The binder covered a surface of a TIGR01244 family phosphatase from Gammaproteobacteria, where helices present a largely hydrophobic patch bordered by loops carrying charged and polar side chains. All structures and binding effects described here were computed rather than measured.

Target sequence: MFKVSENFFVSGQIDSNSIPALKAESFKTIICNRPDNEEPNQPIKTELRFECEKNDINFHDIEFKPGDLDFQKITLTEKIILEDKKTLAYCRTGTRSITLWAFASCKNKEVNQVLENVSVAGYDLSHLKDVLVSYKASLS

Starting minibinder, 81 residues: SKEKRILRLKVQFMIRVGGEEFDAEEEPGYAERFREYTLLTKRLAKMTNEEFIAYLKKHRNDKDDVGKLAKEIYKEVLKVL

In silico complex, binder last:
């Protein structure tokens, strides 16, 4: 689990056994960015959702296949970020989740700062700098 | 405006052309594919809308994943024009 910003964390795949510990760490929101059935023995989303419900954690299913990120998913993620609640977003490796965070955050943050946050979290999205700049420009 | 709508389609193309490689980091050939997608997105970012449309027209019948995406996005551009 890697910290990207004050209230936003990313990780690879989690399972339902992790949910009580996330509750104990004061997580309020979990975002799933991974479709079911990408790998053998992948935890099923409904089991994670159920365990989140037991622990009073909001579960958001914002899944996408690699290559299928769209503006609607970015906008939904931006709204969740603005609630400013302690959030974990997960996919297979965390890469899709942190990519989505970067696009959702660059409206209100400088692109260089977004990329620095990503680097500190242990990911490298420097190749997306021009894409993030273009996306930000498309919003104004 | 039509200009802004085409810019957004270009951004959508740029996001999607690189997305699959982000999760393939441990696979053989990742570094070369990553470099190729980095160069492509840098070129695309420098294109005008007119250059982007020409790029889509040129590649829309290519058989690879980029060509399939170019075909899809070109159809969306035509709806804007």
């Amino acid at each position: 689990m890697f910290k990207v910003s004050e209230n936003f964390f990313v990780s690879g795949q989690i399972d339902s056994n992790s949910i009580p510990a996330l509750k104990a760490e004061s997580f309020k929101t979990i975002i799933c960015n991974r479709p079911d059935n990408e790998e053998p023995n992948q935890p099923i989303k409904t089991e994670l959702r159920f365990e989140c419900e037991k622990n009073d954690i909001n579960f958001h299913d914002i899944e996408f296949k690699p290559g299928d990120l769209d503006f609607q998913k970015i906008t939904l993620t931006e709204k969740i970020i603005l609630e400013d609640k302690k959030t974990l977003a997960y996919c297979r490796t965390g890469t899709r989740s942190i990519t989505l965070w970067a696009f959702a955050s660059c409206k209100n943050k400088e692109v260089n700062q977004v990329l620095e946050n990503v680097s500190v979290a242990g990911y490298d999205l420097s190749h997306l700098k021009d894409v993030l700049v273009s996306y930000k420009a498309s919003l104004s | 405006s039509k200009e802004k709508r085409i810019l957004r389609l270009k951004v959508q193309f740029m996001i999607r052309v690189g997305g699959e490689e982000f999760d393939a980091e441990e696979e053989p050939g990742y570094a070369e594919r990553f470099r190729e997608y980095t160069l492509l997105t840098k070129r695309l970012a420098k294109m005008t809308n007119e250059e982007f449309i020409a790029y889509l027209k040129k590649h829309r019948n290519d058989k690879d994943d980029v060509g399939k995406l170019a075909k899809e996005i070109y159809k969306e551009v035509l709806k804007v024009l």

The binder's first helix lay across target Phe71, Phe103, Val131 and Tyr135. The following loop reached target Arg92 and Arg96, and the second helix passed target His127 and Asp130. Each round mutated the best design so far, called the parent sequence.

## Round 1: Lys42→Asn

The Lys42→Asn variant's predicted grip on the target was about the same as before. Both side chains, on the second helix, only grazed target Asp130, so removing the positive charge apparently sacrificed little. The parent sequence kept lysine.

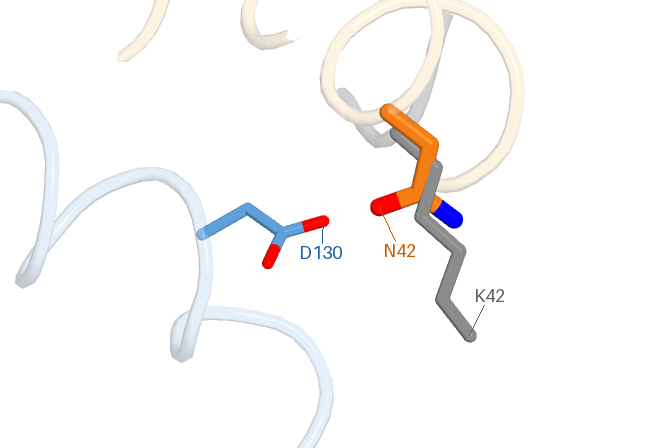
Lys42→Asn near target Asp130, with the old side chain in gray, the new one in orange and the target in blue. Only one of the repeated predictions is pictured each time, with dashes for its possible hydrogen bonds; the discussion ignores those that don't recur across predictions.

## Round 2: Met14→Tyr

With Met14→Tyr in place, the binder was predicted to underperform the parent sequence. Tyrosine rested against target Val131 from the first helix, as methionine had, but binder Thr41 lost its contact with that valine. The rigid ring may have crowded a space that flexible methionine could share. Methionine stayed.

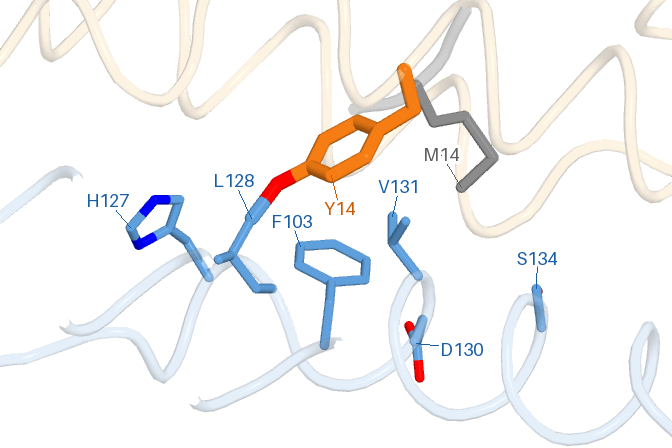
Met14→Tyr among target Phe103, His127, Val131 and Ser134.

## Round 3: Leu39→Arg

The modelled interaction between the target and the Leu39→Arg variant was essentially unaffected. Neither residue made a lasting target contact from this second-helix position, which probably explained the tolerance for a new charge. The mutation was not kept.

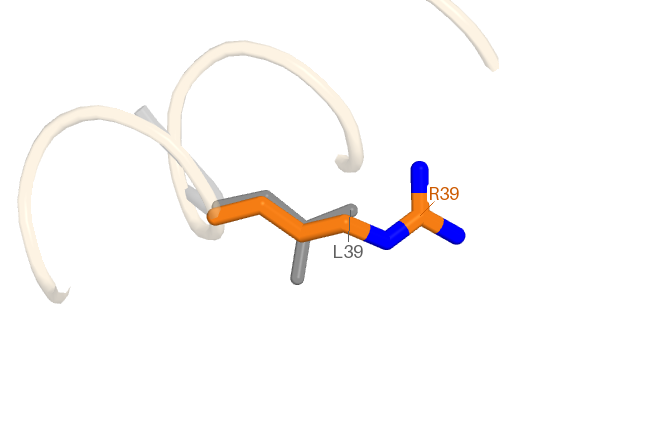
Leu39→Arg, with no target residue near enough to draw.

## Round 4: Ile15→Asn

Ile15→Asn severely impaired predicted binding. Isoleucine, on the first helix, had nestled against target Leu69 and Phe103. Asparagine kept only the latter contact, and binder Phe22 also lost target His127. A polar amide was likely a poor exchange here, giving up water without finding good hydrogen-bond partners. Isoleucine was retained.

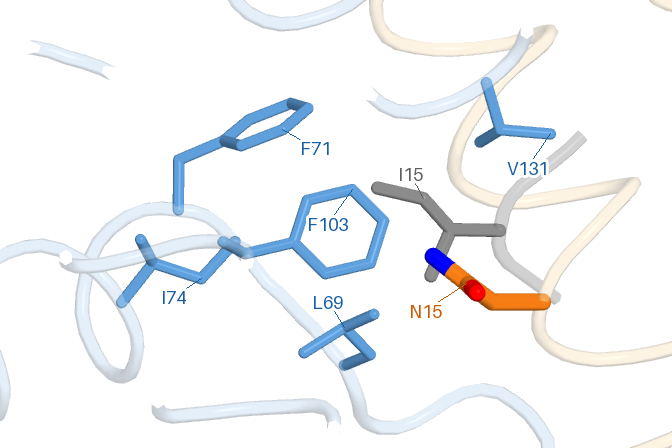
Ile15→Asn beside target Leu69, Phe71, Ile74, Phe103 and Val131.

## Round 5: Val11→Glu

Computed engagement of the target by the Val11→Glu variant waned sharply. Valine sat one helical turn from binder Ile15, against target Phe71, Ser134 and Tyr135. Glutamate kept those neighbours, reached target Ser138, and hydrogen-bonded to Ser134 and the Tyr135 backbone. The cost of burying a carboxylate beside aromatic rings plausibly outweighed these additions. Valine stayed.

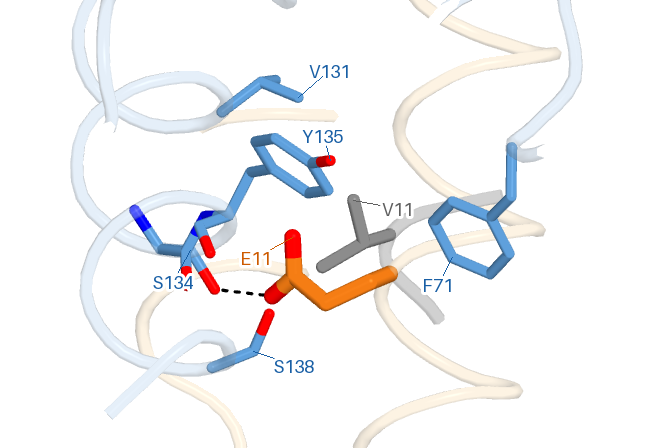
Val11→Glu with target Phe71, Ser134, Tyr135 and Ser138.

## Round 6: Phe34→Met

Phe34→Met amounted to a large upgrade to predicted binding. Both residues leaned on target His127 from the second helix, and the gains appeared elsewhere: binder Gly19 formed a backbone-to-backbone hydrogen bond with target Gly67, and binder Glu25 hydrogen-bonded to target Thr95. The more flexible side chain may have let the end of the first helix and its adjoining loop settle differently. This variant became the parent sequence.

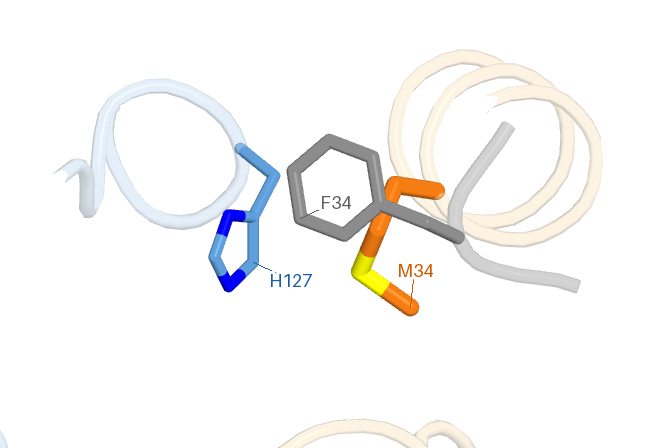
Phe34→Met next to target His127.

## Round 7: Glu20→Leu

The Glu20→Leu variant's modelled grip was tighter than before. At the end of the first helix, glutamate had only brushed target Pro66, and leucine lay just as lightly against Pro66 and Gly67. Further along, binder Ile15 gained contacts with target Leu69, Phe71 and Val131, while binder Lys4 and Leu7 lost contacts around target Ala137 and Ser138. Better seating on the hydrophobic patch may have outweighed those losses at the edge. Leu20 was carried forward.

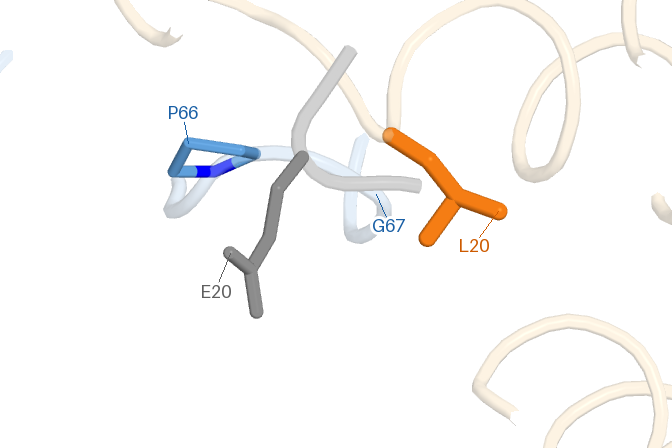
Glu20→Leu near target Pro66 and Gly67.

## Round 8: Val11→Gly, Gly18→Leu and Lys42→Leu

With Val11→Gly, Gly18→Leu and Lys42→Leu in place, the binder was predicted to fall far short of the parent sequence. It could not be placed reliably on the target, so only the old contacts offered clues. Val11 had fitted against target Phe71, Ser134 and Tyr135, Gly18 had skimmed target His127 and Leu128, and Lys42 by now formed a salt bridge with target Asp130.

Lost packing, a helix loosened by glycine, crowding at position 18 or the missing charge could each have contributed. None of the mutations was kept.

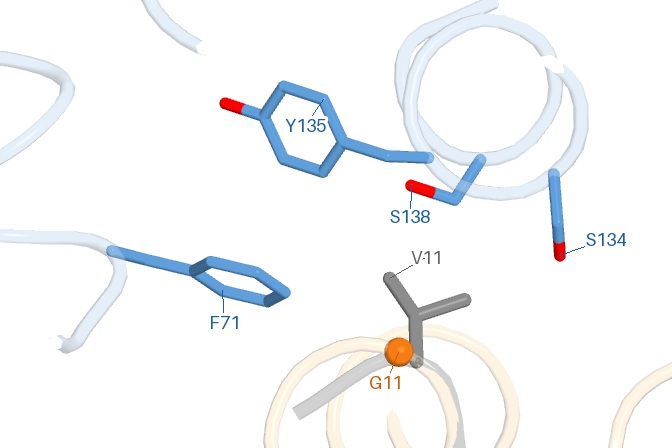
Val11→Gly with target Phe71, Ser134, Tyr135 and Ser138.

## Round 9: Leu7→Tyr, Gln12→Leu and Met34→Phe

With Leu7→Tyr, Gln12→Leu and Met34→Phe combined, the predicted interaction benefited. On the first helix, Leu7 no longer had a stable partner, whereas tyrosine lay against target Ser138 and hydrogen-bonded to the Ser134 backbone. Leu12 kept glutamine's contact with target Phe71 and added Asp70. The restored Phe34 touched target His127, as methionine had.

Broader coverage by the first helix was a plausible cause, although no mutation was tested alone. Methionine at position 34, despite its earlier gain, was evidently not essential in this combination. The triple variant became the parent sequence.

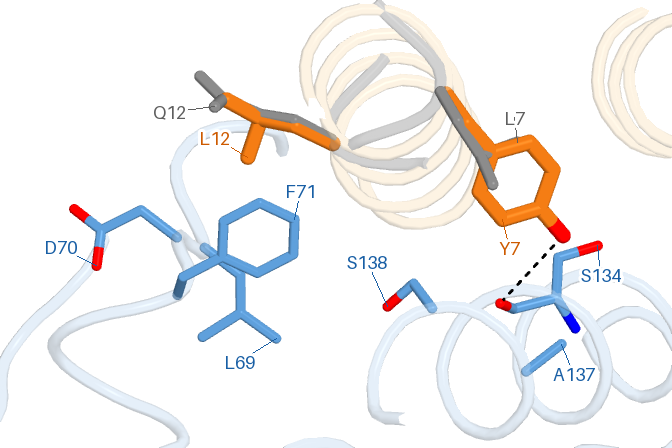
Gln12→Leu and Leu7→Tyr with target Asp70, Phe71, Ser134 and Ser138.

## Round 10: Arg5→Glu, Ile15→Leu and Gly18→Met

Together, Arg5→Glu, Ile15→Leu and Gly18→Met impaired computed binding. Within the first helix, position 5 stayed off the interface, Leu15 traded target Val131 for Ile74, and Met18 pressed against target Leu128. Meanwhile, binder Arg16 lost its salt bridge to target Asp68, binder Phe22 left target Pro66, and binder Asp23 lost its backbone hydrogen bond to target Arg92. Altered shape at position 15 or added bulk at 18 may have shifted the helix and loop. The parent sequence stood.

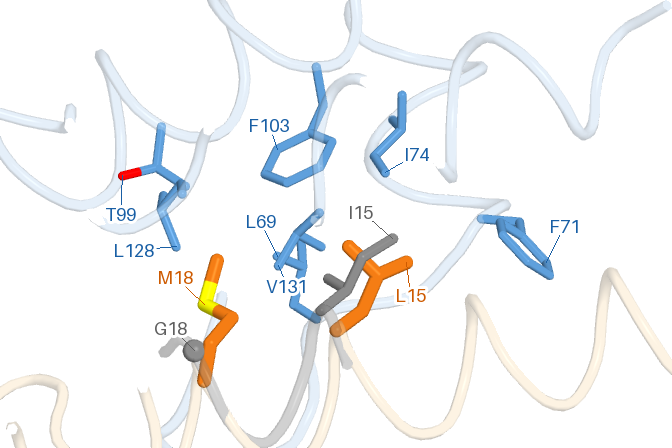
Ile15→Leu and Gly18→Met among target Leu69, Ile74, Phe103, Leu128 and Val131.

## Round 11: Phe22→Met

Predicted engagement by the Phe22→Met variant persisted essentially unchanged. In the parent sequence, this loop residue now lay against target Pro66, Thr95, Arg96 and Thr99. Methionine exchanged target Thr95 for Phe64 and kept the rest, apparently offering comparable nonpolar cover. Phenylalanine stayed.

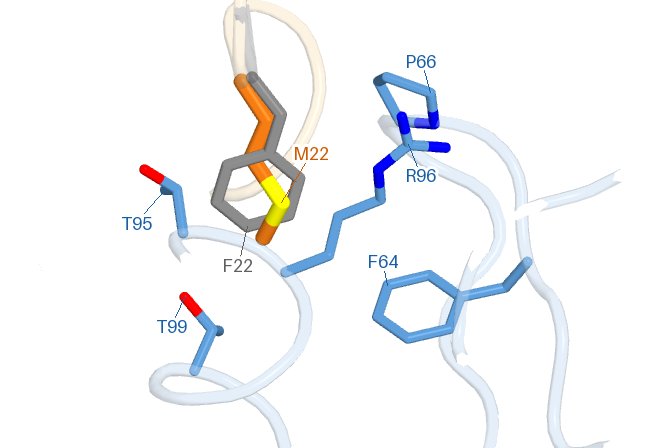
Phe22→Met with target Phe64, Pro66, Thr95, Arg96 and Thr99.

## Round 12: Arg5→Glu

Arg5→Glu alone was a roughly neutral mutation for modelled binding. Neither side chain held a target contact, and the charge reversal was not kept. The result suggested that the loss in round 10 arose from position 15, position 18 or both.

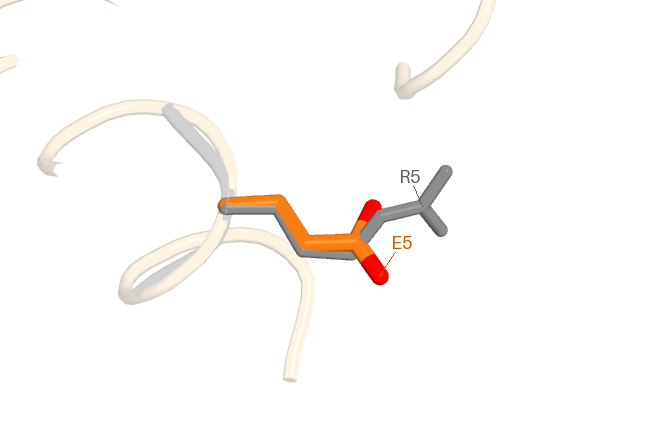
Arg5→Glu, with no target residue within drawing range.

## Round 13: Leu12→Arg, Arg16→Trp and Asp23→Gly

The variant carrying Leu12→Arg, Arg16→Trp and Asp23→Gly had a looser predicted grip than the parent sequence. Arg12 kept target Phe71 but lost Asp70. Trp16 hydrogen-bonded to the backbone of target Leu69, giving up arginine's hold on target Gly67 and its salt bridge with Asp68.

In the binder's loop, Asp23 had hydrogen-bonded to target Arg92 and Thr93 and paired with Arg96, whereas glycine merely grazed target Pro66. Losing complementary charges was a likely cause, though the individual effects could not be separated. All three mutations were dropped.

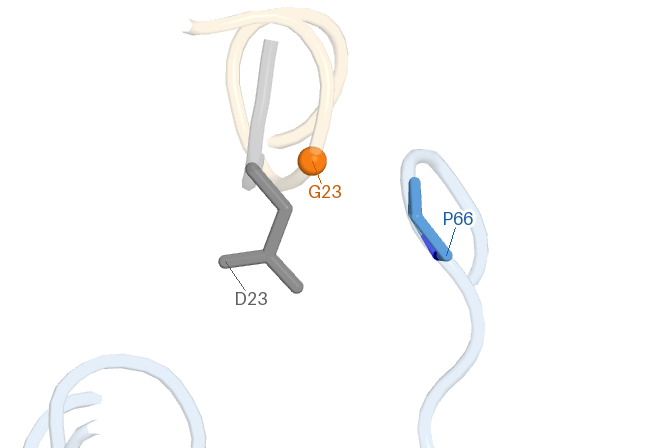
Asp23→Gly near target Pro66, with the old binder overlaid on the new pose.

## Round 14: Phe22→Asp

With Phe22→Asp in place, the binder was predicted to roughly match the parent sequence. Aspartate still touched target Pro66 and Thr95 but no longer Arg96 or Thr99. The contacts did not explain why losing the ring cost so little. The parent sequence was unchanged.

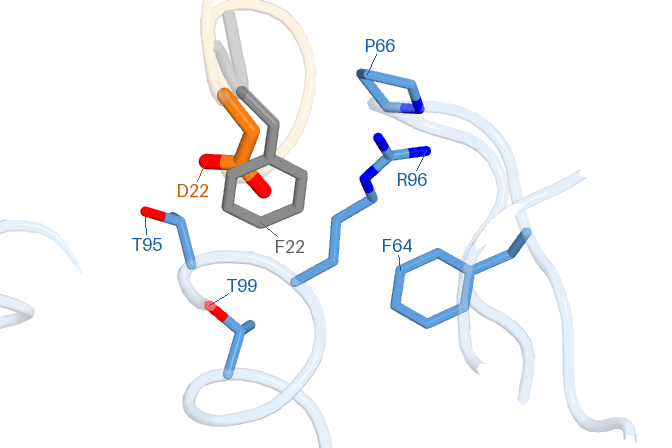
Phe22→Asp beside target Pro66, Thr95, Arg96 and Thr99.

## Round 15: Phe22→Ile

The computed interaction between the target and the Phe22→Ile variant was largely unaffected. Isoleucine retained target Pro66, Thr95 and Arg96 while losing Thr99. Aromatic, flexible, acidic and branched residues had all fared alike, suggesting that this position added little specific binding despite touching the target. Phenylalanine again stayed.

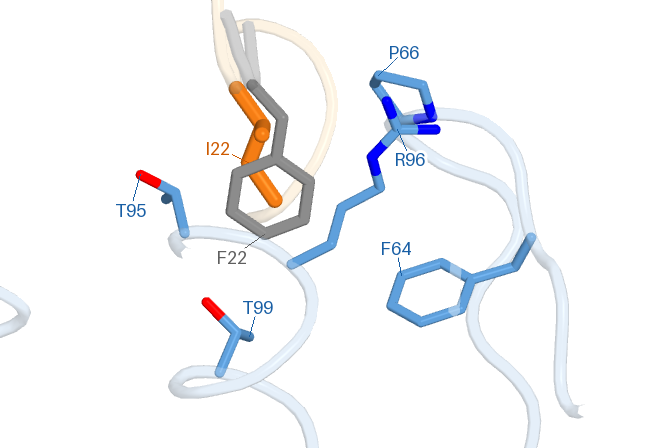
Phe22→Ile among target Pro66, Thr95, Arg96 and Thr99.

## Round 16: Lys42→Arg

Lys42→Arg made no appreciable difference to predicted binding. Lysine's salt bridge with target Asp130 gave way to glancing contacts with His127 and Asp130. Binder Phe22 gained target Phe64, while binder Asp23 lost its backbone hydrogen bond to target Arg92. Either these changes offset one another or the bridge was worth little. Lysine was kept.

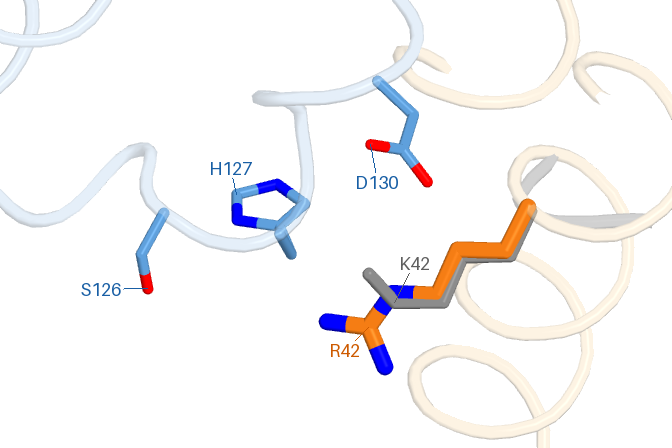
Lys42→Arg near target Ser126, His127 and Asp130.

## The resulting design

The best design was the round 9 variant, predicted to bind far better than the start. It carried Leu7→Tyr, Gln12→Leu and Glu20→Leu, with position 34 back at phenylalanine.

Final sequence: SKEKRIYRLKVLFMIRVGGLEFDAEEEPGYAERFREYTLLTKRLAKMTNEEFIAYLKKHRNDKDDVGKLAKEIYKEVLKVL

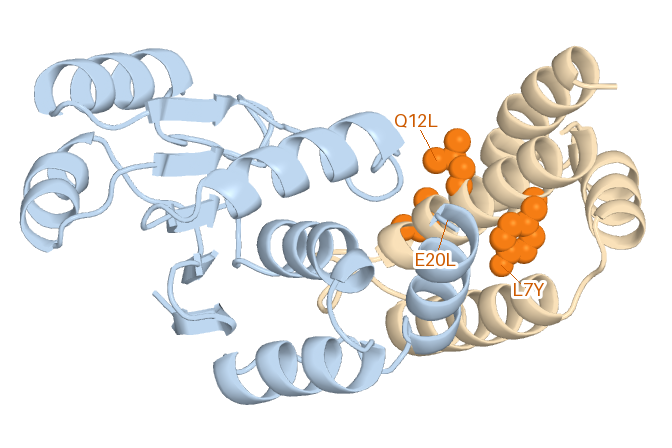
The whole final complex, with the target in pale blue, the binder in pale orange and side chains that differ from the start as orange spheres.

## What the target asked of a binder

The predictions favored a first helix presenting well-fitted nonpolar side chains: Val11 against target Phe71 and Tyr135, Ile15 against target Leu69 and Phe103, and flexible Met14 against target Val131. Around this core they favored leucine at binder position 20 and, as part of a combination, Tyr7 and Leu12.

At the rim, the favored designs paired binder Arg16 with target Asp68 and binder Asp23 with target Arg96, and kept glycine at position 18, although these positions were only tested alongside others. Binder position 34 met target His127 with methionine or phenylalanine, and methionine did far better in the only direct comparison. Binder positions 5, 22, 39 and 42 tolerated every single mutation tried.

The predictions argued most strongly against a negative charge at binder position 11 or a polar amide at 15, and also against a bulky ring at 14. On the hydrophobic patch, extra hydrogen bonds did not appear to make up for a lost nonpolar fit.